Scientist: The target is large ribosomal subunit protein bL21c from Rhodymeniophycidae.

Target sequence: MTYAVLDVSGTQIIVESGKFYDVNHLNANPGDIVHLNRVLFLKGDDNYLVGKPCINSVHVKAIILKHFNNNKVTVFKFKRKKNSRLKKGHRQKLTRIFIQDIIS

Starting nanobody, numbered sequentially: EVQLVESGGGLVQPGGSLTLSCAASGFTISTYFMAWYRQAPGKKRELVAGILSIGRTLTADSVKGRFTISRDNAKNSVYLQMNSLRAEDTAVYYCAAYDDPPDDPQPLIEYWGQGTLVTVSS

Modelled complex:
């Protein structure tokens, strides 16, 4: 099983080919192919690569699907009283991407 | 009711060709991201090819140059043309549809077919 850890706009995500991920907004149009080069870690079937901080020989090809505001999603939280003040006014600009390939 | 029905699988010799079809009902494929995945015995399901609603196609590197995805909006169907088949292409092939409306932060809605078996053997 192959997966990679990417740094996308300051956030680290674990990705596999053929799957969708929501990341902080990327300056690209829906339908664009983008190459995500900030690969921190790659797990292959029998081996792995660790970046210093990035792996120069690996990149991820992704398709931009859409942009949207995250106005209805609350991160998973353990039950704490401070969460009772959460207002739905905070909006993050997000981009949904589809991972086509992890290329090494 | 949303349904995806794959057909066209079968036994084929290495180097041969086969065309898979995926007939959709209950929705209009022209507004969906449509894809083919495959699962070989003992392996995880993997992407083979996809076609975005805008018509852009994508193809996994393992099958690039050999497989082509297309669609026919009038027949509400998606196709996978498989050429130069190899033993490692043996798998159950699944059609998938993804409804991802604009400006909606909801998770993707996924629909899957039952699969069609492709066997490539000498």

All structures and binding changes here are computed predictions, not laboratory measurements.

The first step makes L52R and P101W. The binder's Leu52, in CDR2, rests against target Ile63 and Leu65, while the backbone of its CDR3 Pro101 hydrogen-bonds to target Lys66. Is this an upgrade?

Colleague: No, a large predicted downgrade, with no reliable placement on the target. Arginine may suit that hydrophobic patch poorly, or tryptophan may distort the loop. Edits carry forward only from an improved design, so both are dropped.

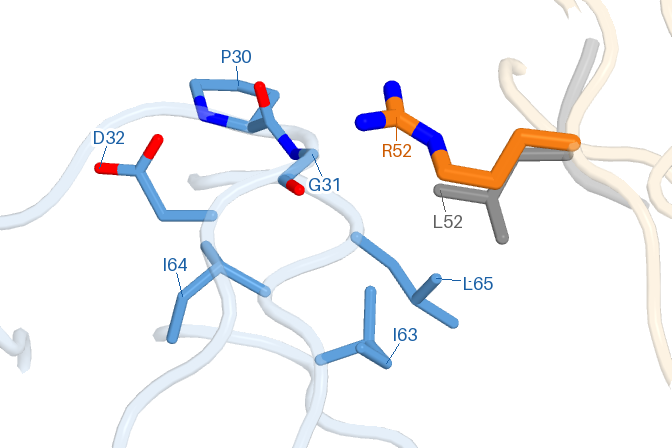
L52R overlaid on the earlier pose near target Ile63 and Leu65, with the old side chain gray, the new one orange and target residues blue. Dashes in these pictures mark polar contacts in a single prediction; the discussion ignores those that don't recur across predictions.

Scientist: In CDR3, Tyr98 touches target Phe20, Asp100 forms salt bridges with target Lys66 and Arg96, and Asp103 grazes target Lys66, His67 and Phe68. With Y98L, D100E and D103Y, would binding suffer?

Colleague: Yes, predicted binding suffers badly, and the pose is uncertain. Glutamate keeps the charge but may reach too far, though any of these edits could be responsible.

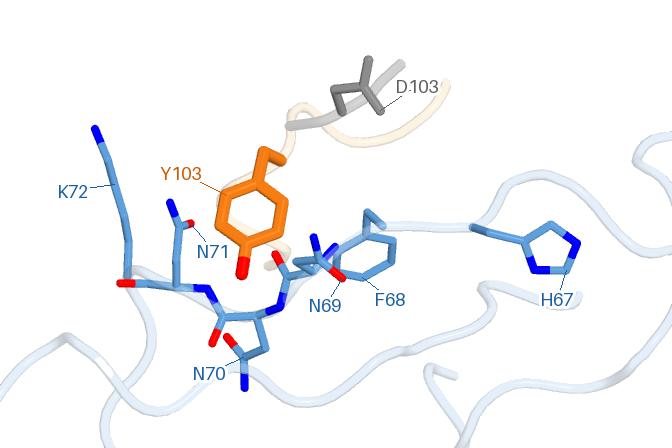
D103Y overlaid on the earlier pose near target His67, Phe68 and Asn69.

Scientist: Next come L52I and R56K. Binder Leu52 meets target Ile63 and Leu65, and CDR2's Arg56 hydrogen-bonds to the target's Gly31 backbone. Where does this stand against the best design so far?

Colleague: Ahead in predicted binding, so both edits stay. Ile52 retains target Ile63 but leaves Leu65, while Lys56 keeps the hydrogen bond and adds packing against target Ile33. The pair may fit these strands better, but neither earns credit alone.

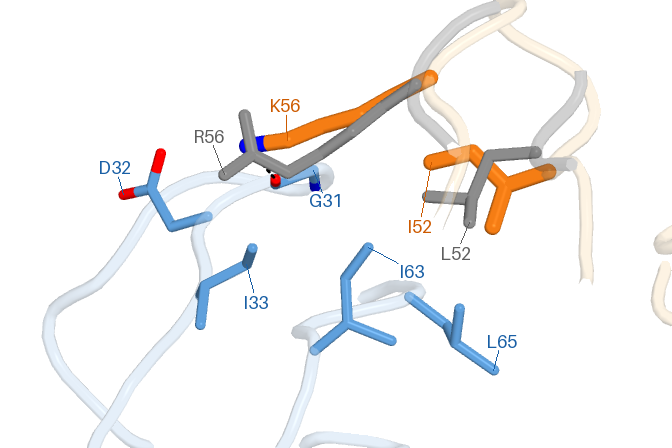
R56K and L52I beside target Gly31, Ile33, Ile63 and Leu65.

Scientist: Binder Tyr98 lies against target Phe20, and binder Asp103 only skims the surface. Do Y98L and D103L improve binding?

Colleague: No, modelled binding is far worse, with no dependable pose. Y98L has now appeared in two steep declines, suggesting that target Phe20 prefers an aromatic partner here.

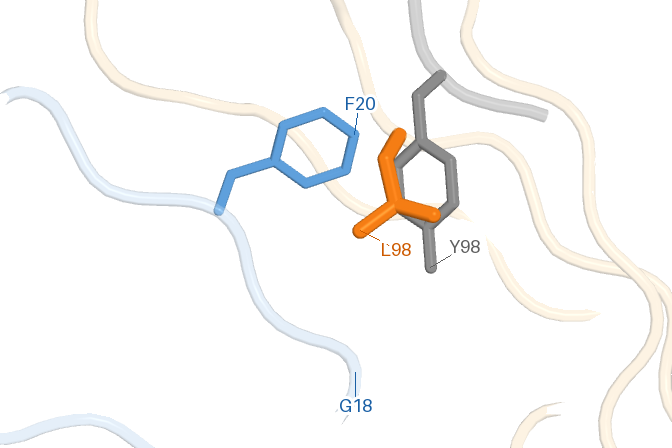
Y98L near target Gly18 and Phe20.

Scientist: CDR2's Leu58 nestles among target Ile63, Phe98 and Gln100. Is L58W, with D103N at the interface's edge, an upgrade?

Colleague: No, a major downgrade in the prediction. Trp58 keeps those neighbors and Asn103 stays peripheral, but binder Lys56 loses its bond to target Gly31, and framework Asp61 parts from target Asp101. The bulky indole may wedge the surfaces apart.

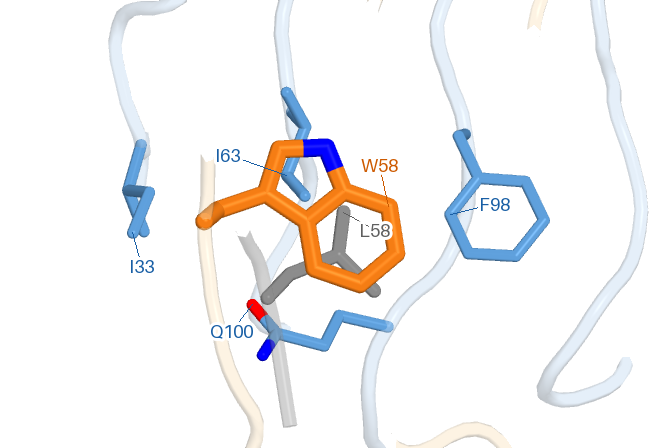
L58W among target Ile63, Phe98 and Gln100.

Scientist: CDR1's Phe33 contacts target Phe20 and Phe98, while binder Asp103 remains marginal. If F33L and D103G were made, would binding suffer?

Colleague: Yes, it is expected to. Leu33 keeps those partners and adds target Leu65, Gly103 stays marginal, and the binder's Gln106 backbone bonds to target Arg96. These gains don't explain the decline, but a lost aromatic ring or a floppier loop might.

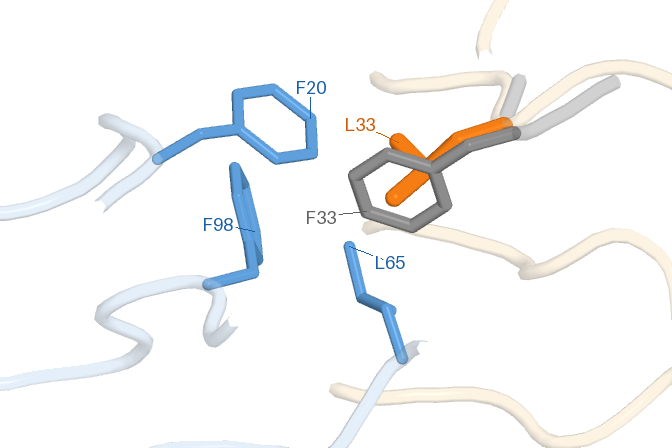
F33L beside target Phe20, Leu65 and Phe98.

Scientist: Binder Ile52 touches target Ile63, and binder Asp100 pairs with target Lys66 and Arg96. Where do I52L and D100K leave the design?

Colleague: Far behind the best design so far in the prediction, without a trustworthy pose. The starting design accommodates Leu52, so the likelier cause is D100K, which puts a positive charge beside positive target residues.

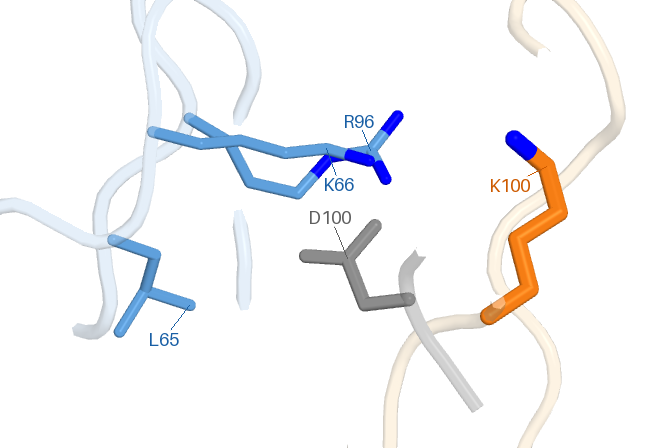
D100K near target Lys66 and Arg96.

Scientist: I54M changes a CDR2 residue brushing target Pro30 and Gly31, and D100N replaces that same salt-bridging aspartate. Does the pair bind better?

Colleague: No, computed binding falls sharply. Met54 settles against target Pro30. Asn100 still touches target Lys66 and hydrogen-bonds to Arg96, but the salt bridges vanish. A neutral amide probably cannot replace the charge.

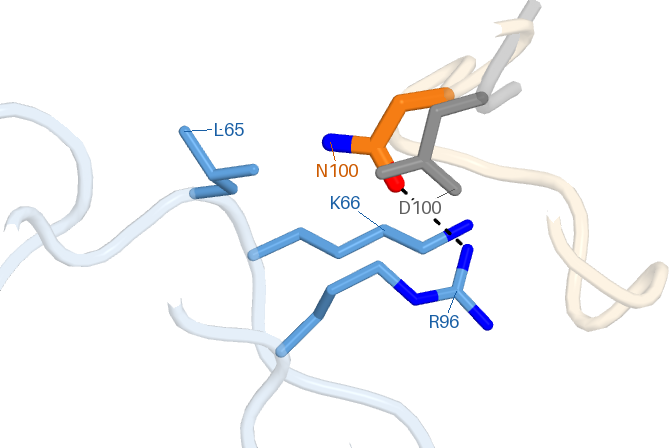
D100N beside target Lys66 and Arg96.

Scientist: The backbone of CDR2's Thr59 bonds to target Gln100, and CDR3's Pro102 grazes target Lys66. Is T59Y with P102R an upgrade?

Colleague: No, a steep predicted downgrade, with no convincing pose to interpret. Arginine might loosen the loop or repel target Lys66, and tyrosine may contribute too.

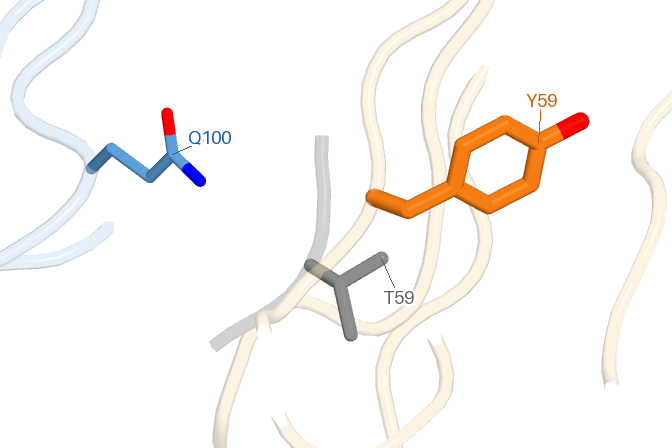
T59Y near target Gln100.

Scientist: Binder Lys56 engages target Gly31 and Ile33, while CDR3's Pro107 has no lasting contact. Would K56A and P107N hurt binding?

Colleague: Yes, modelled binding weakens. Ala56 touches target Gly31 but loses the hydrogen bond and the Ile33 contact. The pose shifts, making some new contacts but separating framework Tyr37 and Lys44 from target Gly18 and Met1. A long side chain at binder position 56 may act as an anchor.

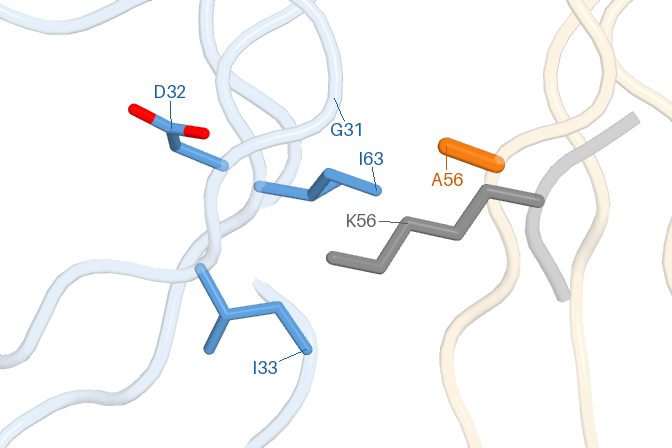
K56A beside target Gly31 and Ile33.

Scientist: Binder Phe33 meets target Phe20 and Phe98, and the binder's Thr59 backbone bonds to target Gln100. Where does F33L with T59Y stand?

Colleague: Behind the best design so far, as predicted here. Tyr59 keeps the backbone bond, Leu33 trades target Phe98 for Leu65, and binder Asp61 loses its packing against target Asp101. Leucine may match the aromatic patch less well.

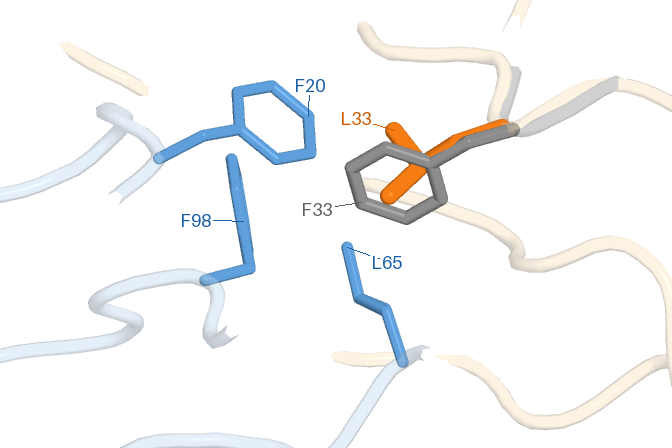
F33L with target Phe20, Leu65 and Phe98.

Scientist: Take binder Lys56 again, against target Gly31 and Ile33, and the unengaged binder Pro107. Do K56G and P107T help binding?

Colleague: No, predicted binding is much worse. Gly56 holds no steady contact, and Thr107 only brushes target Arg96. The CDR3 backbone gains a bond to target Arg96 but loses Asp104's bond to target Lys66. Removing the lysine anchor and a stiffening proline could both matter.

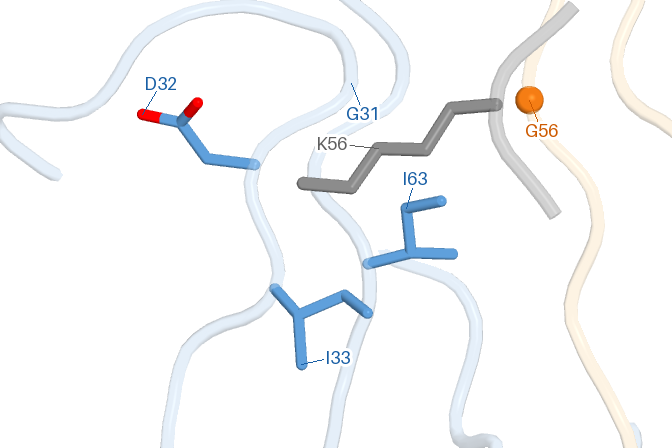
K56G near target Gly31 and Ile33.

Scientist: Binder Leu58 sits against target Ile63, Phe98 and Gln100, and CDR3's Leu108 against target Phe20. Is L58F with L108P an upgrade?

Colleague: Yes, a predicted upgrade, and both carry forward. Phe58 keeps the same partners. Pro108 touches target Arg96 as well as Phe20, and the backbones of binder Pro105 and Gln106 now bond to that arginine. Proline may hold the loop in a favorable shape, though its effect isn't isolated.

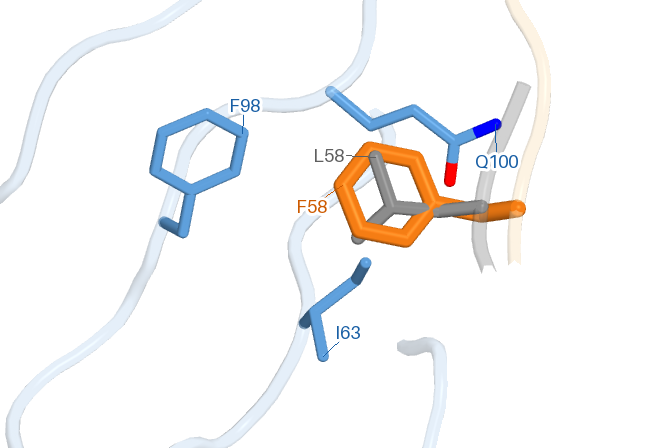
L58F among target Ile63, Phe98 and Gln100.

Scientist: Binder Phe58 occupies that same patch, binder Tyr98 touches target Phe20, and the binder's Gln106 backbone bonds to target Arg96. With F58L, Y98F and Q106G, would binding suffer?

Colleague: No, it is actually expected to improve, so all three stay. Each position keeps its partners, while binder Lys56 and Asp61 regain packing against target Ile33 and Asp101, respectively. The tyrosine hydroxyl and glutamine side chain seem dispensable, since a ring and a backbone can supply those contacts. Which edit helps is unclear.

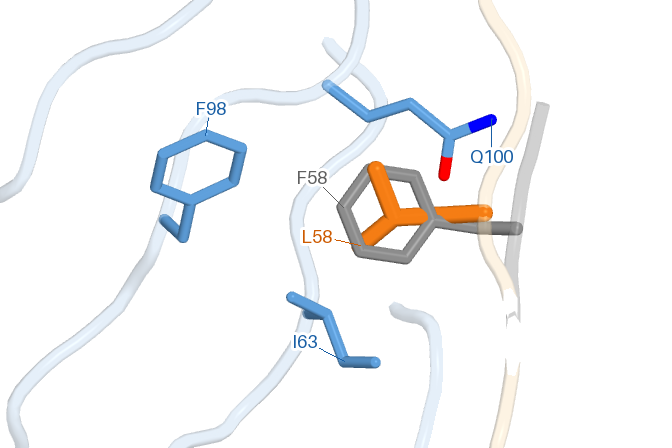
F58L among target Ile63, Phe98 and Gln100.

Scientist: Binder Phe33 lies against target Phe20 and Phe98, and binder Ile52 against target Ile63. How does F33I with I52Y compare with the best design so far?

Colleague: It trails far behind in predicted binding, with no settled pose. Isoleucine may cover the aromatic patch poorly, and tyrosine may crowd target Ile63.

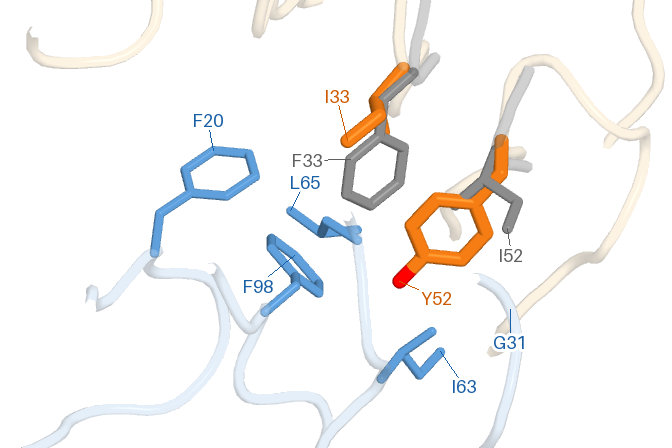
I52Y and F33I near target Phe20, Ile63, Leu65 and Phe98.

Scientist: Binder Leu58 touches target Ile63, Phe98 and Gln100, binder Thr59 bonds to that glutamine, and the binder's own Phe98 meets target Phe20. Do L58F, T59Q and F98W improve binding?

Colleague: No, computed binding drops greatly. The edited positions keep their contacts, but binder Ile52 and Asp61 lose packing against target Ile63 and Asp101. Phe58 is tolerated in an earlier design, so suspicion falls on the larger Trp98, Gln59 or the combination.

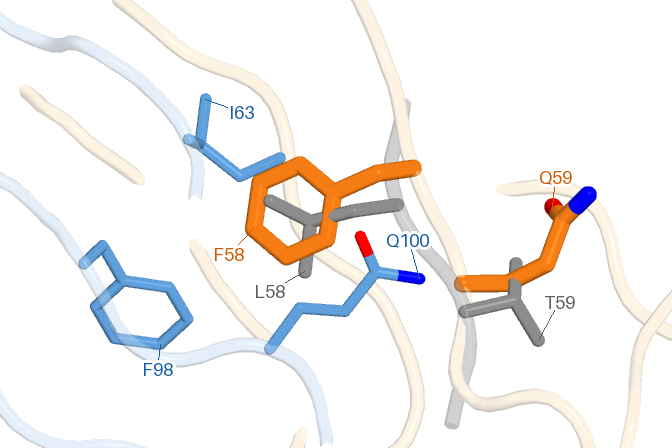
L58F and T59Q beside target Ile63, Phe98 and Gln100.

Scientist: In CDR1, Thr31 has no stable contact and Phe33 meets target Phe20 and Phe98, while binder Thr59 bonds to target Gln100. Are T31I, F33L and T59Y an upgrade?

Colleague: No, a predicted downgrade. Ile31 remains unengaged and the others keep their partners, but binder Asp61 loses packing against target Asp101. The contacts explain little, though losing the ring at binder position 33 is again a plausible cost.

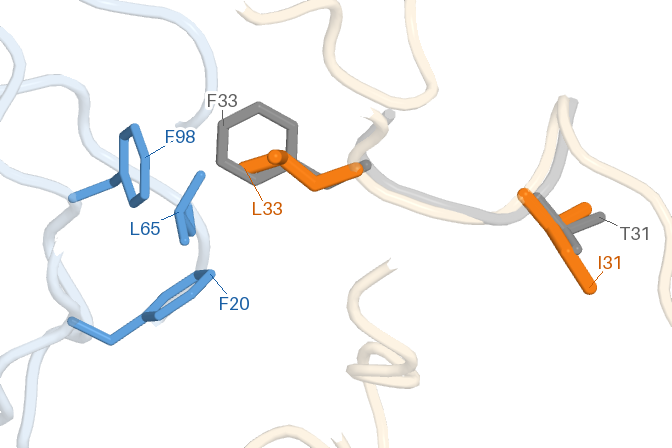
F33L and T31I with target Phe20, Leu65 and Phe98.

Scientist: Which design is best overall?

Colleague: The one carrying L52I, R56K, Y98F, Q106G and L108P, with position 58 back at leucine. It is predicted to bind far better than the start, through a confidently modelled interface.

Its sequence: EVQLVESGGGLVQPGGSLTLSCAASGFTISTYFMAWYRQAPGKKRELVAGIISIGKTLTADSVKGRFTISRDNAKNSVYLQMNSLRAEDTAVYYCAAFDDPPDDPGPPIEYWGQGTLVTVSS

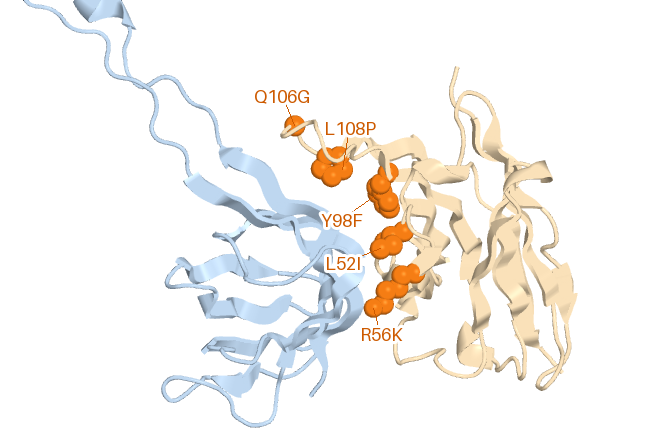
The whole final complex, with the target pale blue, the binder pale orange and side chains that differ from the start as orange spheres.

Scientist: What does this target want from a binder?

Colleague: The predictions favor hydrophobic cover for target Phe20, Ile63 and Phe98, from phenylalanines at binder positions 33 and 98, isoleucine at 52, and leucine or phenylalanine at 58. They also favor binder Lys56 reaching the target's Gly31 backbone and binder Asp100 pairing with target Lys66 and Arg96. The CDR3 backbone bonds to that same basic pair, perhaps helped by binder Pro108. Framework Tyr37 and Leu47 cover target Gly18, while the backbones of binder Thr59 and Asp61 hold target Gln100 and Asp101.

Because the edits come in groups, individual blame remains an inference. Still, the predictions argue against removing the binder's negative charge at 100, shortening 56 to alanine or glycine, dropping the rings at 33 or 98, placing arginine or tyrosine at 52, enlarging 59, or putting tryptophan at 58 or 98.